Target: Phage tail assembly protein, from Brevundimonas (possibly one domain of it): MSDTELQSGDDEAPAFERGVDDNGRAWVKVPLQRPLQRADNKYDHVIVRAPLGSDYQGTSLSAIHQADYNALCVVIPRITEPVIHKQDLQRMPSDDLAMISGEVVAFLYTRAQRRQLGLTE

Starting binder, a nanobody numbered sequentially along the chain shown: QVQLQESGGGLVQPGGSLRLSCAASGFPFRILNFRWYRQAPGEEREFVAFISNVLDGTNYADSVKGRFTISRDNGKNTLYLQMNSLKPEDTAVYFCVAQLSSRILSWGQGTQVTVSS

Predicted starting complex, target first:
Amino acid sequence: MSDTELQSGDDEAPAFERGVDDNGRAWVKVPLQRPLQRADNKYDHVIVRAPLGSDYQGTSLSAIHQADYNALCVVIPRITEPVIHKQDLQRMPSDDLAMISGEVVAFLYTRAQRRQLGLTE
Amino acid sequence: QVQLQESGGGLVQPGGSLRLSCAASGFPFRILNFRWYRQAPGEEREFVAFISNVLDGTNYADSVKGRFTISRDNGKNTLYLQMNSLKPEDTAVYFCVAQLSSRILSWGQGTQVTVSS
Repeated sequence: MSDTELQSGDDEAPAFERGVDDNGRAWVKVPLQRPLQRADNKYDHVIVRAPLGSDYQGTSLSAIHQADYNALCVVIPRITEPVIHKQDLQRMPSDDLAMISGEVVAFLYTRAQRRQLGLTE
Repeated sequence: QVQLQESGGGLVQPGGSLRLSCAASGFPFRILNFRWYRQAPGEEREFVAFISNVLDGTNYADSVKGRFTISRDNGKNTLYLQMNSLKPEDTAVYFCVAQLSSRILSWGQGTQVTVSS
């Protein structure tokens, strides 16, 4: 019990539900510290879907791989449910932004690369 | 695998300052989020500070807010913690942590900070 630093589960838990939809498109459910307000609905999470080629139009894979904020503002609205607009990103708490951006970047790696880099599951 | 090496710890008098460094390798530094944690003897590990890979957004534990500043230098692959106005209560082993999204990729081995007269 006194060795909580040796138990990596509190901050390392694989927190996010993931899957593949009927069309083979990967997704991840990202919980939000600050819920997203949409009309009469309040969302305590968003679904982030694997970007398709058209989702990158107007930016580049290299910019996304670098977690460039302007690039993320182009791609994130196209791949999130509910839609996260640029204005939402501008006011988003740093922890939420870090979680979403990390999942977007992770989609750029193949399954083999994710295993090699320790990003699986 | 991400490898993290802390440095800069030591003995300092109350009111003094220290700057911790955490050099990272083995993974693209710019896409990682970083945290500092600390653990005093007989206590649970405690969150200290967070820095995002996007716009360098930060967050701090209430106990250090206004005294500690987390920062990063993507060109040097190095994370920093500037600790000012140090108190005996800040005495602990300080760990850096690298994350991608919610996944912790690595912990540093820790560096000792001792604030004592």

The structures here, and the direction of every change in binding, were computed and have not been confirmed by measurement.

## Variant 1: N33D + Q99H

With N33D + Q99H in place, the binder plausibly bound the target better than the starting design, by prediction. Binder residue 33, in CDR1, touched the target's A98 only lightly, both as asparagine and as aspartate. In CDR3, Q99 had no lasting contact, while H99 brushed the target's L6. Elsewhere, the binder's I31 now packed against the target's H65, and its R103 formed a hydrogen bond to the backbone of T120. Those new contacts may have helped, but the model doesn't show which mutation mattered. Both were carried forward.

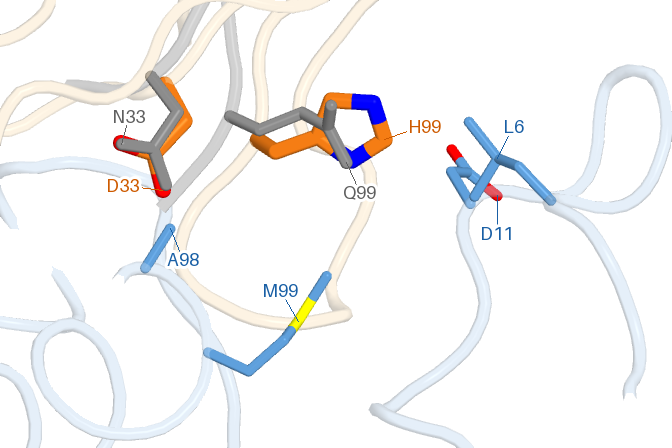
Close-up of N33D + Q99H near target residues L6, D11, A98 and M99, with the old side chains in gray, the new ones in orange and the target's residues in blue. Each close-up shows one of several predicted models, with close polar atoms joined by dashes; the discussion ignores those that don't recur across predictions.

## Variant 2: L55F

L55F likely disfavored complex formation, and the predicted loss against the parent sequence was large. L55 sits in CDR2, where it packed against the target's Y69. With phenylalanine there, the model no longer settled on a reliable placement of the binder, so there are no new contacts to read. Both side chains are hydrophobic, so the likelier problem is the size and shape of the bulkier aromatic ring. The parent sequence stayed as it was.

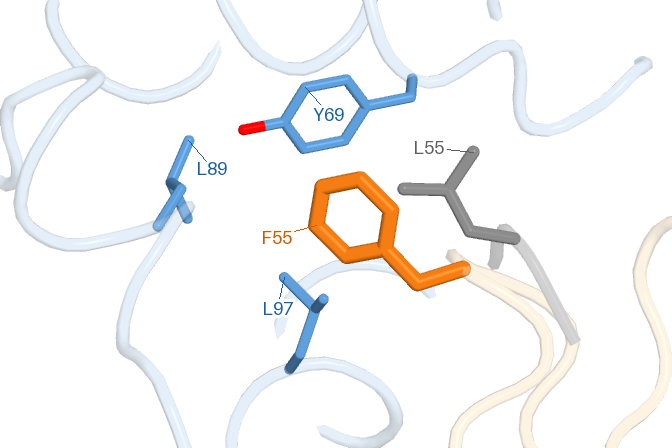
Close-up of L55F with target residues Y69, L89 and L97.

## Variant 3: L55F + S101W

With L55F + S101W introduced, the predicted affinity of the binder for the target fell sharply. L55 had packed on the target's Y69. S101, in CDR3, had hydrogen bonds to the backbone of the target's M99 and to E103, and it lay against M99, G102 and E103. Neither replacement gave a dependable modelled interface. Tryptophan is far larger than serine and may not fit that spot, but L55F had already failed alone, so the share due to S101W is unknown. Neither mutation was kept.

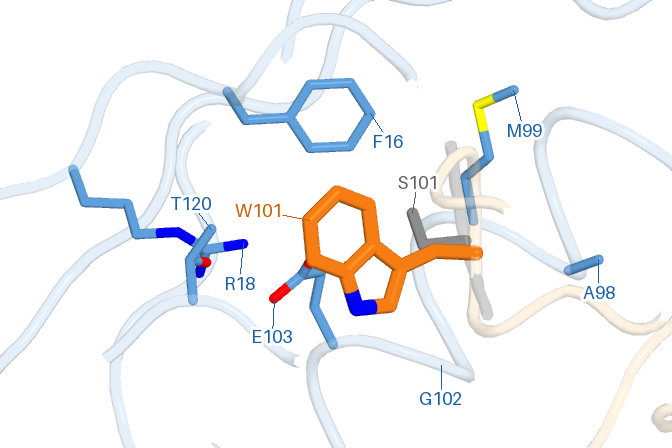
Close-up of S101W with target residues F16, R18, A98, M99, G102, E103 and T120.

## Variant 4: H99R

In the H99R variant, the binder's hold on the target was predicted to be stronger than the parent's. H99 had only brushed the target's L6; R99 lightly touched D11 instead. Arginine's positive charge plausibly suits this acidic neighbor, though the contact was slight. Other parts of the interface moved too: the binder's R30 bonded to the backbone of the target's Q66, I31 packed on Q66 rather than H65, and N53 gained a hydrogen bond to the target's own S101. R99 joined the parent sequence.

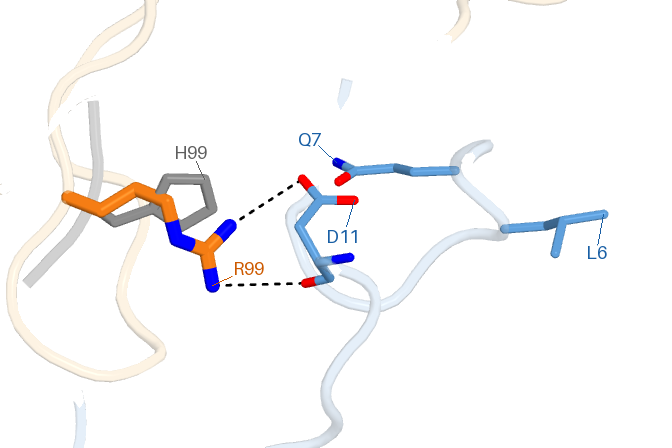
Close-up of H99R near target residues L6, Q7 and D11.

## Variant 5: S101N

With S101N in place, the binder plausibly bound the target much worse, according to the model. This was the binder's S101, the CDR3 serine that bonded to the backbone of the target's M99 and to E103 while packing among M99, G102 and E103. Asparagine can also form hydrogen bonds, yet the model lost its grip on how the two proteins fit together. Since polarity was retained, the larger side chain is a reasonable suspect. The parent sequence kept its serine.

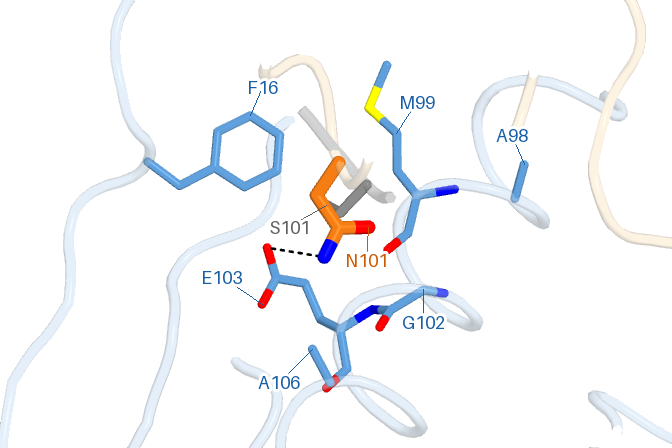
Close-up of S101N with target residues F16, A98, M99, G102, E103 and A106.

## Variant 6: L55I + R99S

L55I + R99S likely disfavored complex formation, with a large predicted drop. L55 had packed on the target's Y69, and R99 had lightly touched D11. No trustworthy arrangement emerged for the variant. Isoleucine is as hydrophobic as leucine but branches differently, which may matter against Y69; serine gives up arginine's positive charge. The two mutations came together, so the blame can't be divided between them. Neither went forward.

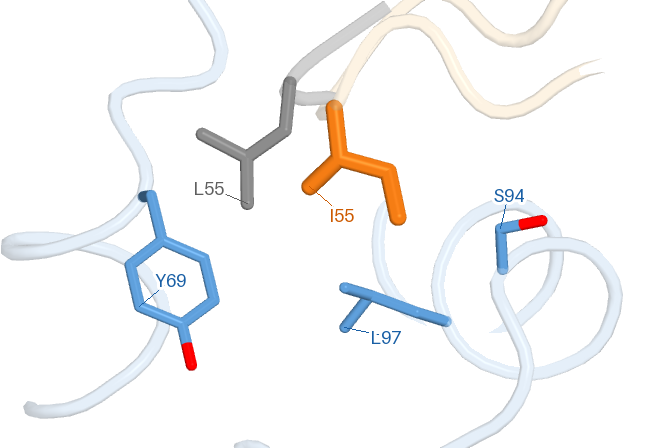
Close-up of L55I with target residues Y69, S94 and L97.

## Variant 7: F50Y + R103Q

With F50Y + R103Q introduced, the predicted affinity of the binder for the target fell steeply. F50, in CDR2, had packed on the target's S94 and D95. R103, in CDR3, had a salt bridge with the target's E103 and a hydrogen bond to the backbone of T120, despite lying near the like-charged R18. The variant's interface could not be modelled reliably. Glutamine has no charge, so it could not replace the salt bridge, a plausible part of the loss. F50Y may have contributed as well. The parent sequence was unchanged.

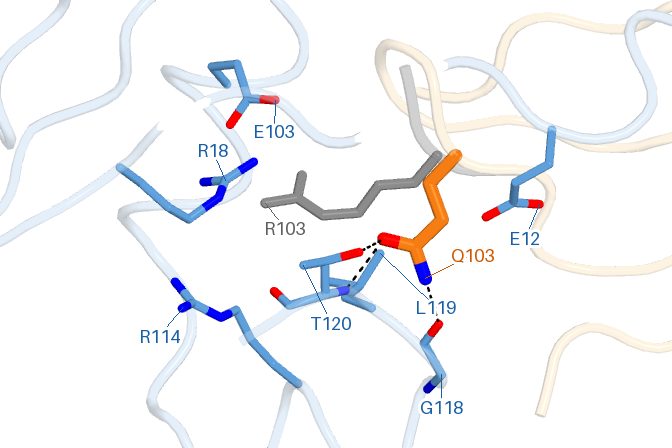
Close-up of R103Q with target residues E12, R18, E103, R114, G118, L119 and T120.

## Variant 8: P28S + R99F

In the P28S + R99F variant, the binder's hold on the target was predicted to be weaker. P28, in CDR1, had grazed the target's Y109, and R99 had grazed D11; neither replacement kept a steady contact. The whole binder also shifted. Its F27 now packed on Y109, N59 bonded to D95 and L100 packed on A106, but R30 lost its bond to the backbone of Q66 and N53 its bond to the target's S101. Phenylalanine can't offer D11 a positive charge, which may be part of the story. Both mutations were dropped.

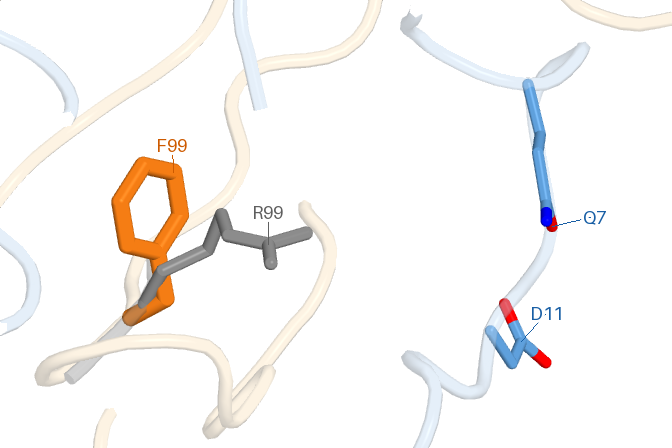
Close-up of R99F near target residues Q7 and D11.

## Variant 9: L105T

With L105T in place, the binder plausibly bound the target better, by prediction. L105, late in CDR3, had lightly touched the target's L119; T105 lightly touched D11 instead. A polar threonine is probably more at ease than leucine beside an acidic residue. The neighboring S102 also gained side-chain hydrogen bonds to the target's R18 and E103, plus a backbone hydrogen bond to E103, while the bond from N53 to the target's S101 disappeared. T105 entered the parent sequence.

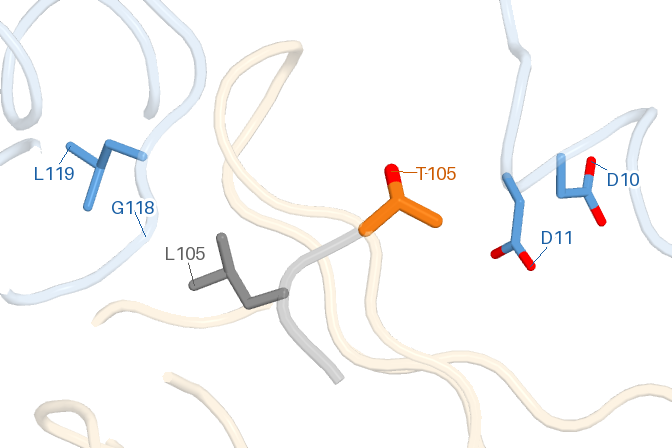
Close-up of L105T with target residues D10, D11, G118 and L119.

## Variant 10: R103G + T105K

R103G + T105K likely disfavored complex formation, and strongly so in the prediction. The binder's R103 had made a salt bridge with the target's E103, packed on R18, E103, A106 and L119, and bonded to T120. G103 kept only a backbone hydrogen bond to T120. K105 grazed D3 and A13 where T105 had grazed D11. The binder shifted, and its S101 lost contact with M99. Glycine has no side chain with which to replace arginine's contacts, a likely reason for some of the loss, though the part played by T105K is unresolved. The parent sequence stood.

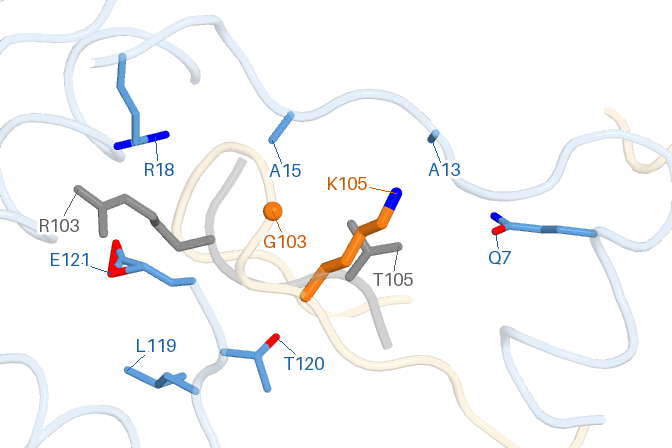
Close-up of R103G + T105K with target residues Q7, A13, A15, R18, L119, T120 and E121.

## Variant 11: R30Q + S102M

With R30Q + S102M introduced, the predicted affinity of the binder for the target dropped a long way. R30, in CDR1, had bonded to the backbone of the target's Q66. S102, in CDR3, had packed on F16 and bonded to R18 and E103. The model found no reliable interface for the variant. Methionine lacks serine's hydroxyl and could not restore those side-chain hydrogen bonds, but R30Q may share the blame. Neither mutation was retained.

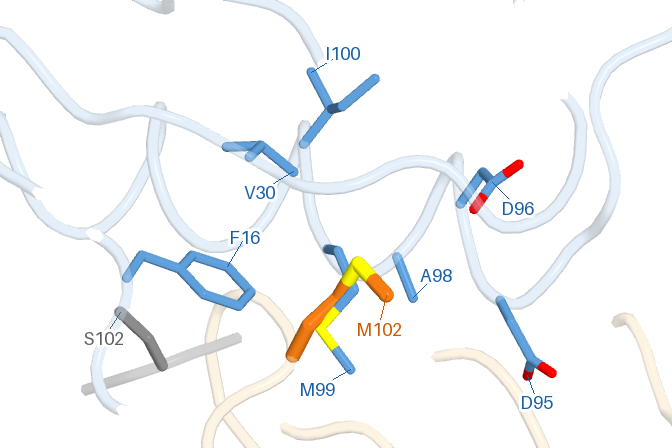
Close-up of S102M, laid onto the earlier design's pose, with target residues F16, V30, D95, D96, A98, M99 and I100.

## Variant 12: D33N

In the D33N variant, the binder's hold on the target was predicted to be weaker. This mutation restored the asparagine of the starting design. Either residue only skimmed the target's A98, and the binder's F47 even gained packing on Q7, so the contacts don't explain the loss. The change does remove a negative charge, which may matter in a way the contacts don't reveal. The parent sequence kept D33.

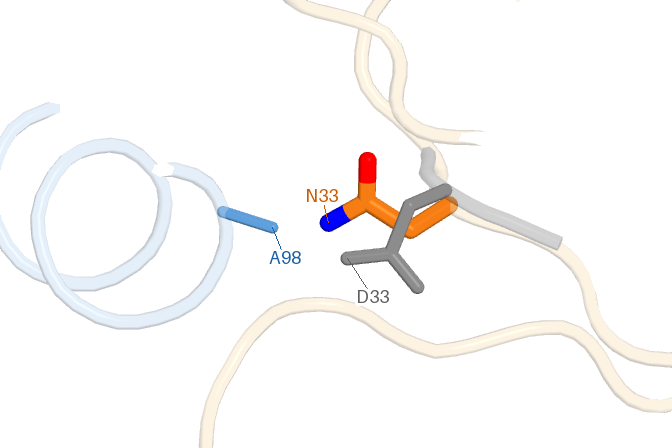
Close-up of D33N near target residue A98.

## Variant 13: R99L + S102G

With R99L + S102G in place, the binder plausibly bound the target far worse, by prediction. In this parent, R99 had no lasting contact, whereas S102 packed on the target's F16 and bonded to R18 and E103. The variant yielded no dependable interface. Glycine cannot supply serine's side-chain hydrogen bonds, a plausible cause, but R99L also removed a positive charge and its effect wasn't isolated. Both mutations were set aside.

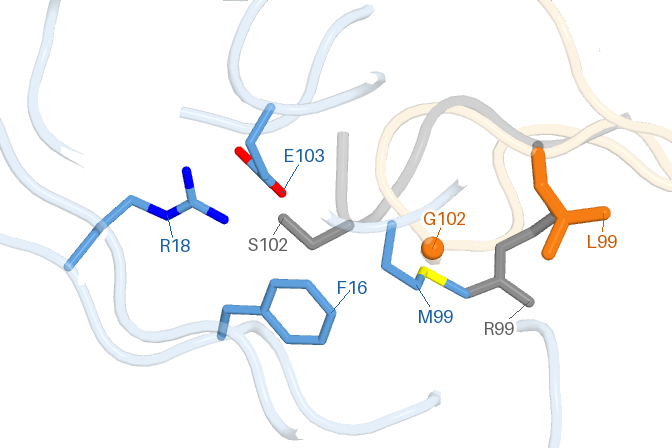
Close-up of R99L + S102G, laid onto the earlier design's pose, with target residues F16, R18, M99 and E103.

## Variant 14: V54A

V54A likely disfavored complex formation, again with a large predicted loss. V54, in CDR2, had packed against the target's Y69, L72 and L97, a largely hydrophobic patch. With alanine, the modelled interface was no longer reliable. Alanine is smaller and offers less hydrophobic surface, so it probably filled this patch poorly. V54 remained in the parent sequence.

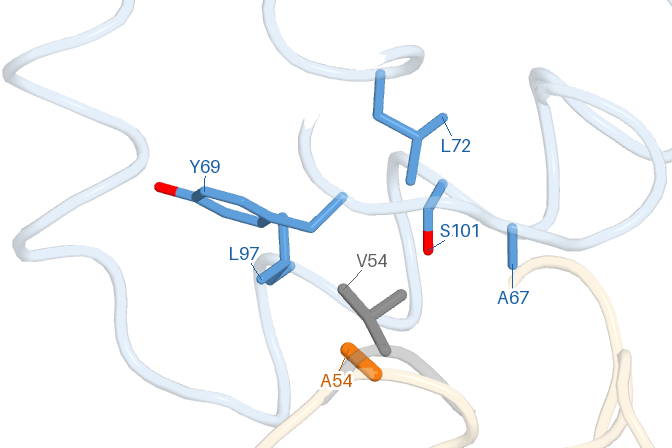
Close-up of V54A, laid onto the earlier design's pose, with target residues A67, Y69, L72, L97 and S101.

## Variant 15: L55G + T105L

With L55G + T105L introduced, the predicted affinity of the binder for the target fell heavily. L55 had packed on the target's Y69, and T105 had lightly touched D11. The model could not place the variant reliably. Glycine removes the side chain that met Y69, which probably hurt. T105L merely brought back the starting design's leucine, which earlier parents had tolerated, so it seems the less likely main cause, though the pair was never separated. The parent sequence was left alone.

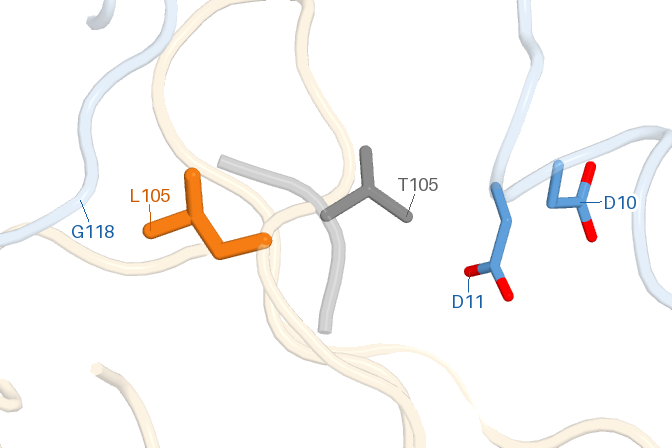
Close-up of T105L, laid onto the earlier design's pose, with target residues D10, D11 and G118.

## Variant 16: I31P + I104L

In the I31P + I104L variant, the binder's hold on the target was predicted to be stronger. I31, in CDR1, had packed on the target's Q66 and Y109; P31 packed on V105. In CDR3, residue 104 stayed against L119 as either isoleucine or leucine. Elsewhere, the binder's P28 packed on H65, R35 formed a salt bridge with D95, and N53 packed on A67. These added contacts may account for the gain, but the credit can't be split between the mutations. Both were carried forward.

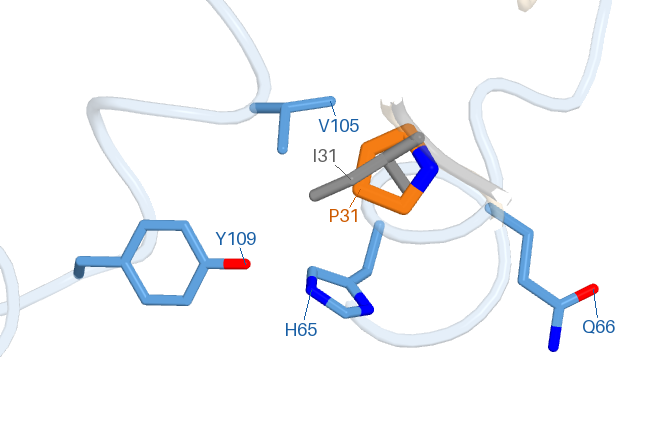
Close-up of I31P with target residues H65, Q66, V105 and Y109.

## The final design

This last variant was the overall best, predicted to bind far better than the starting design. It carries I31P, N33D, Q99R, I104L and L105T.

Final binder: QVQLQESGGGLVQPGGSLRLSCAASGFPFRPLDFRWYRQAPGEEREFVAFISNVLDGTNYADSVKGRFTISRDNGKNTLYLQMNSLKPEDTAVYFCVARLSSRLTSWGQGTQVTVSS

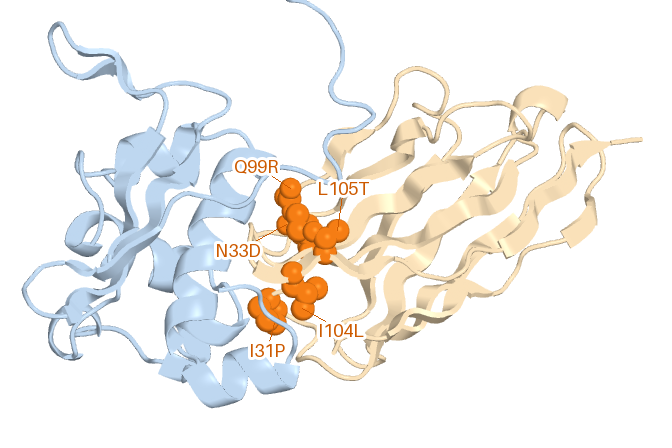
The whole final complex, with the target in pale blue, the binder in pale orange and the side chains that differ from the start as orange spheres.

## What this target wants from a binder

The predictions favor a snug hydrophobic CDR2. Keep V54 against the target's Y69, L72 and L97, since trimming it to alanine was costly. Keep L55 against Y69: phenylalanine failed alone, and isoleucine and glycine failed in pairs.

In CDR3, S101 should stay small and able to hydrogen bond beside the target's M99 and E103; asparagine failed alone. S102 appears to need its hydroxyl near R18 and E103, and R103 its positive charge for E103, though both positions were tested only in joint changes. At position 99, arginine beat histidine, and every variant that removed it lost ground, always alongside another mutation. At 105, threonine beat leucine beside D11; lysine was tried only together with the loss of R103.

In CDR1, aspartate at 33 is favored over asparagine, for reasons the contacts leave open. P31 and L104 arrived together, so treat them as a pair. Above all, avoid reshaping the CDR2 hydrophobic contacts, enlarging S101 or stripping the polar and charged groups from the center of CDR3.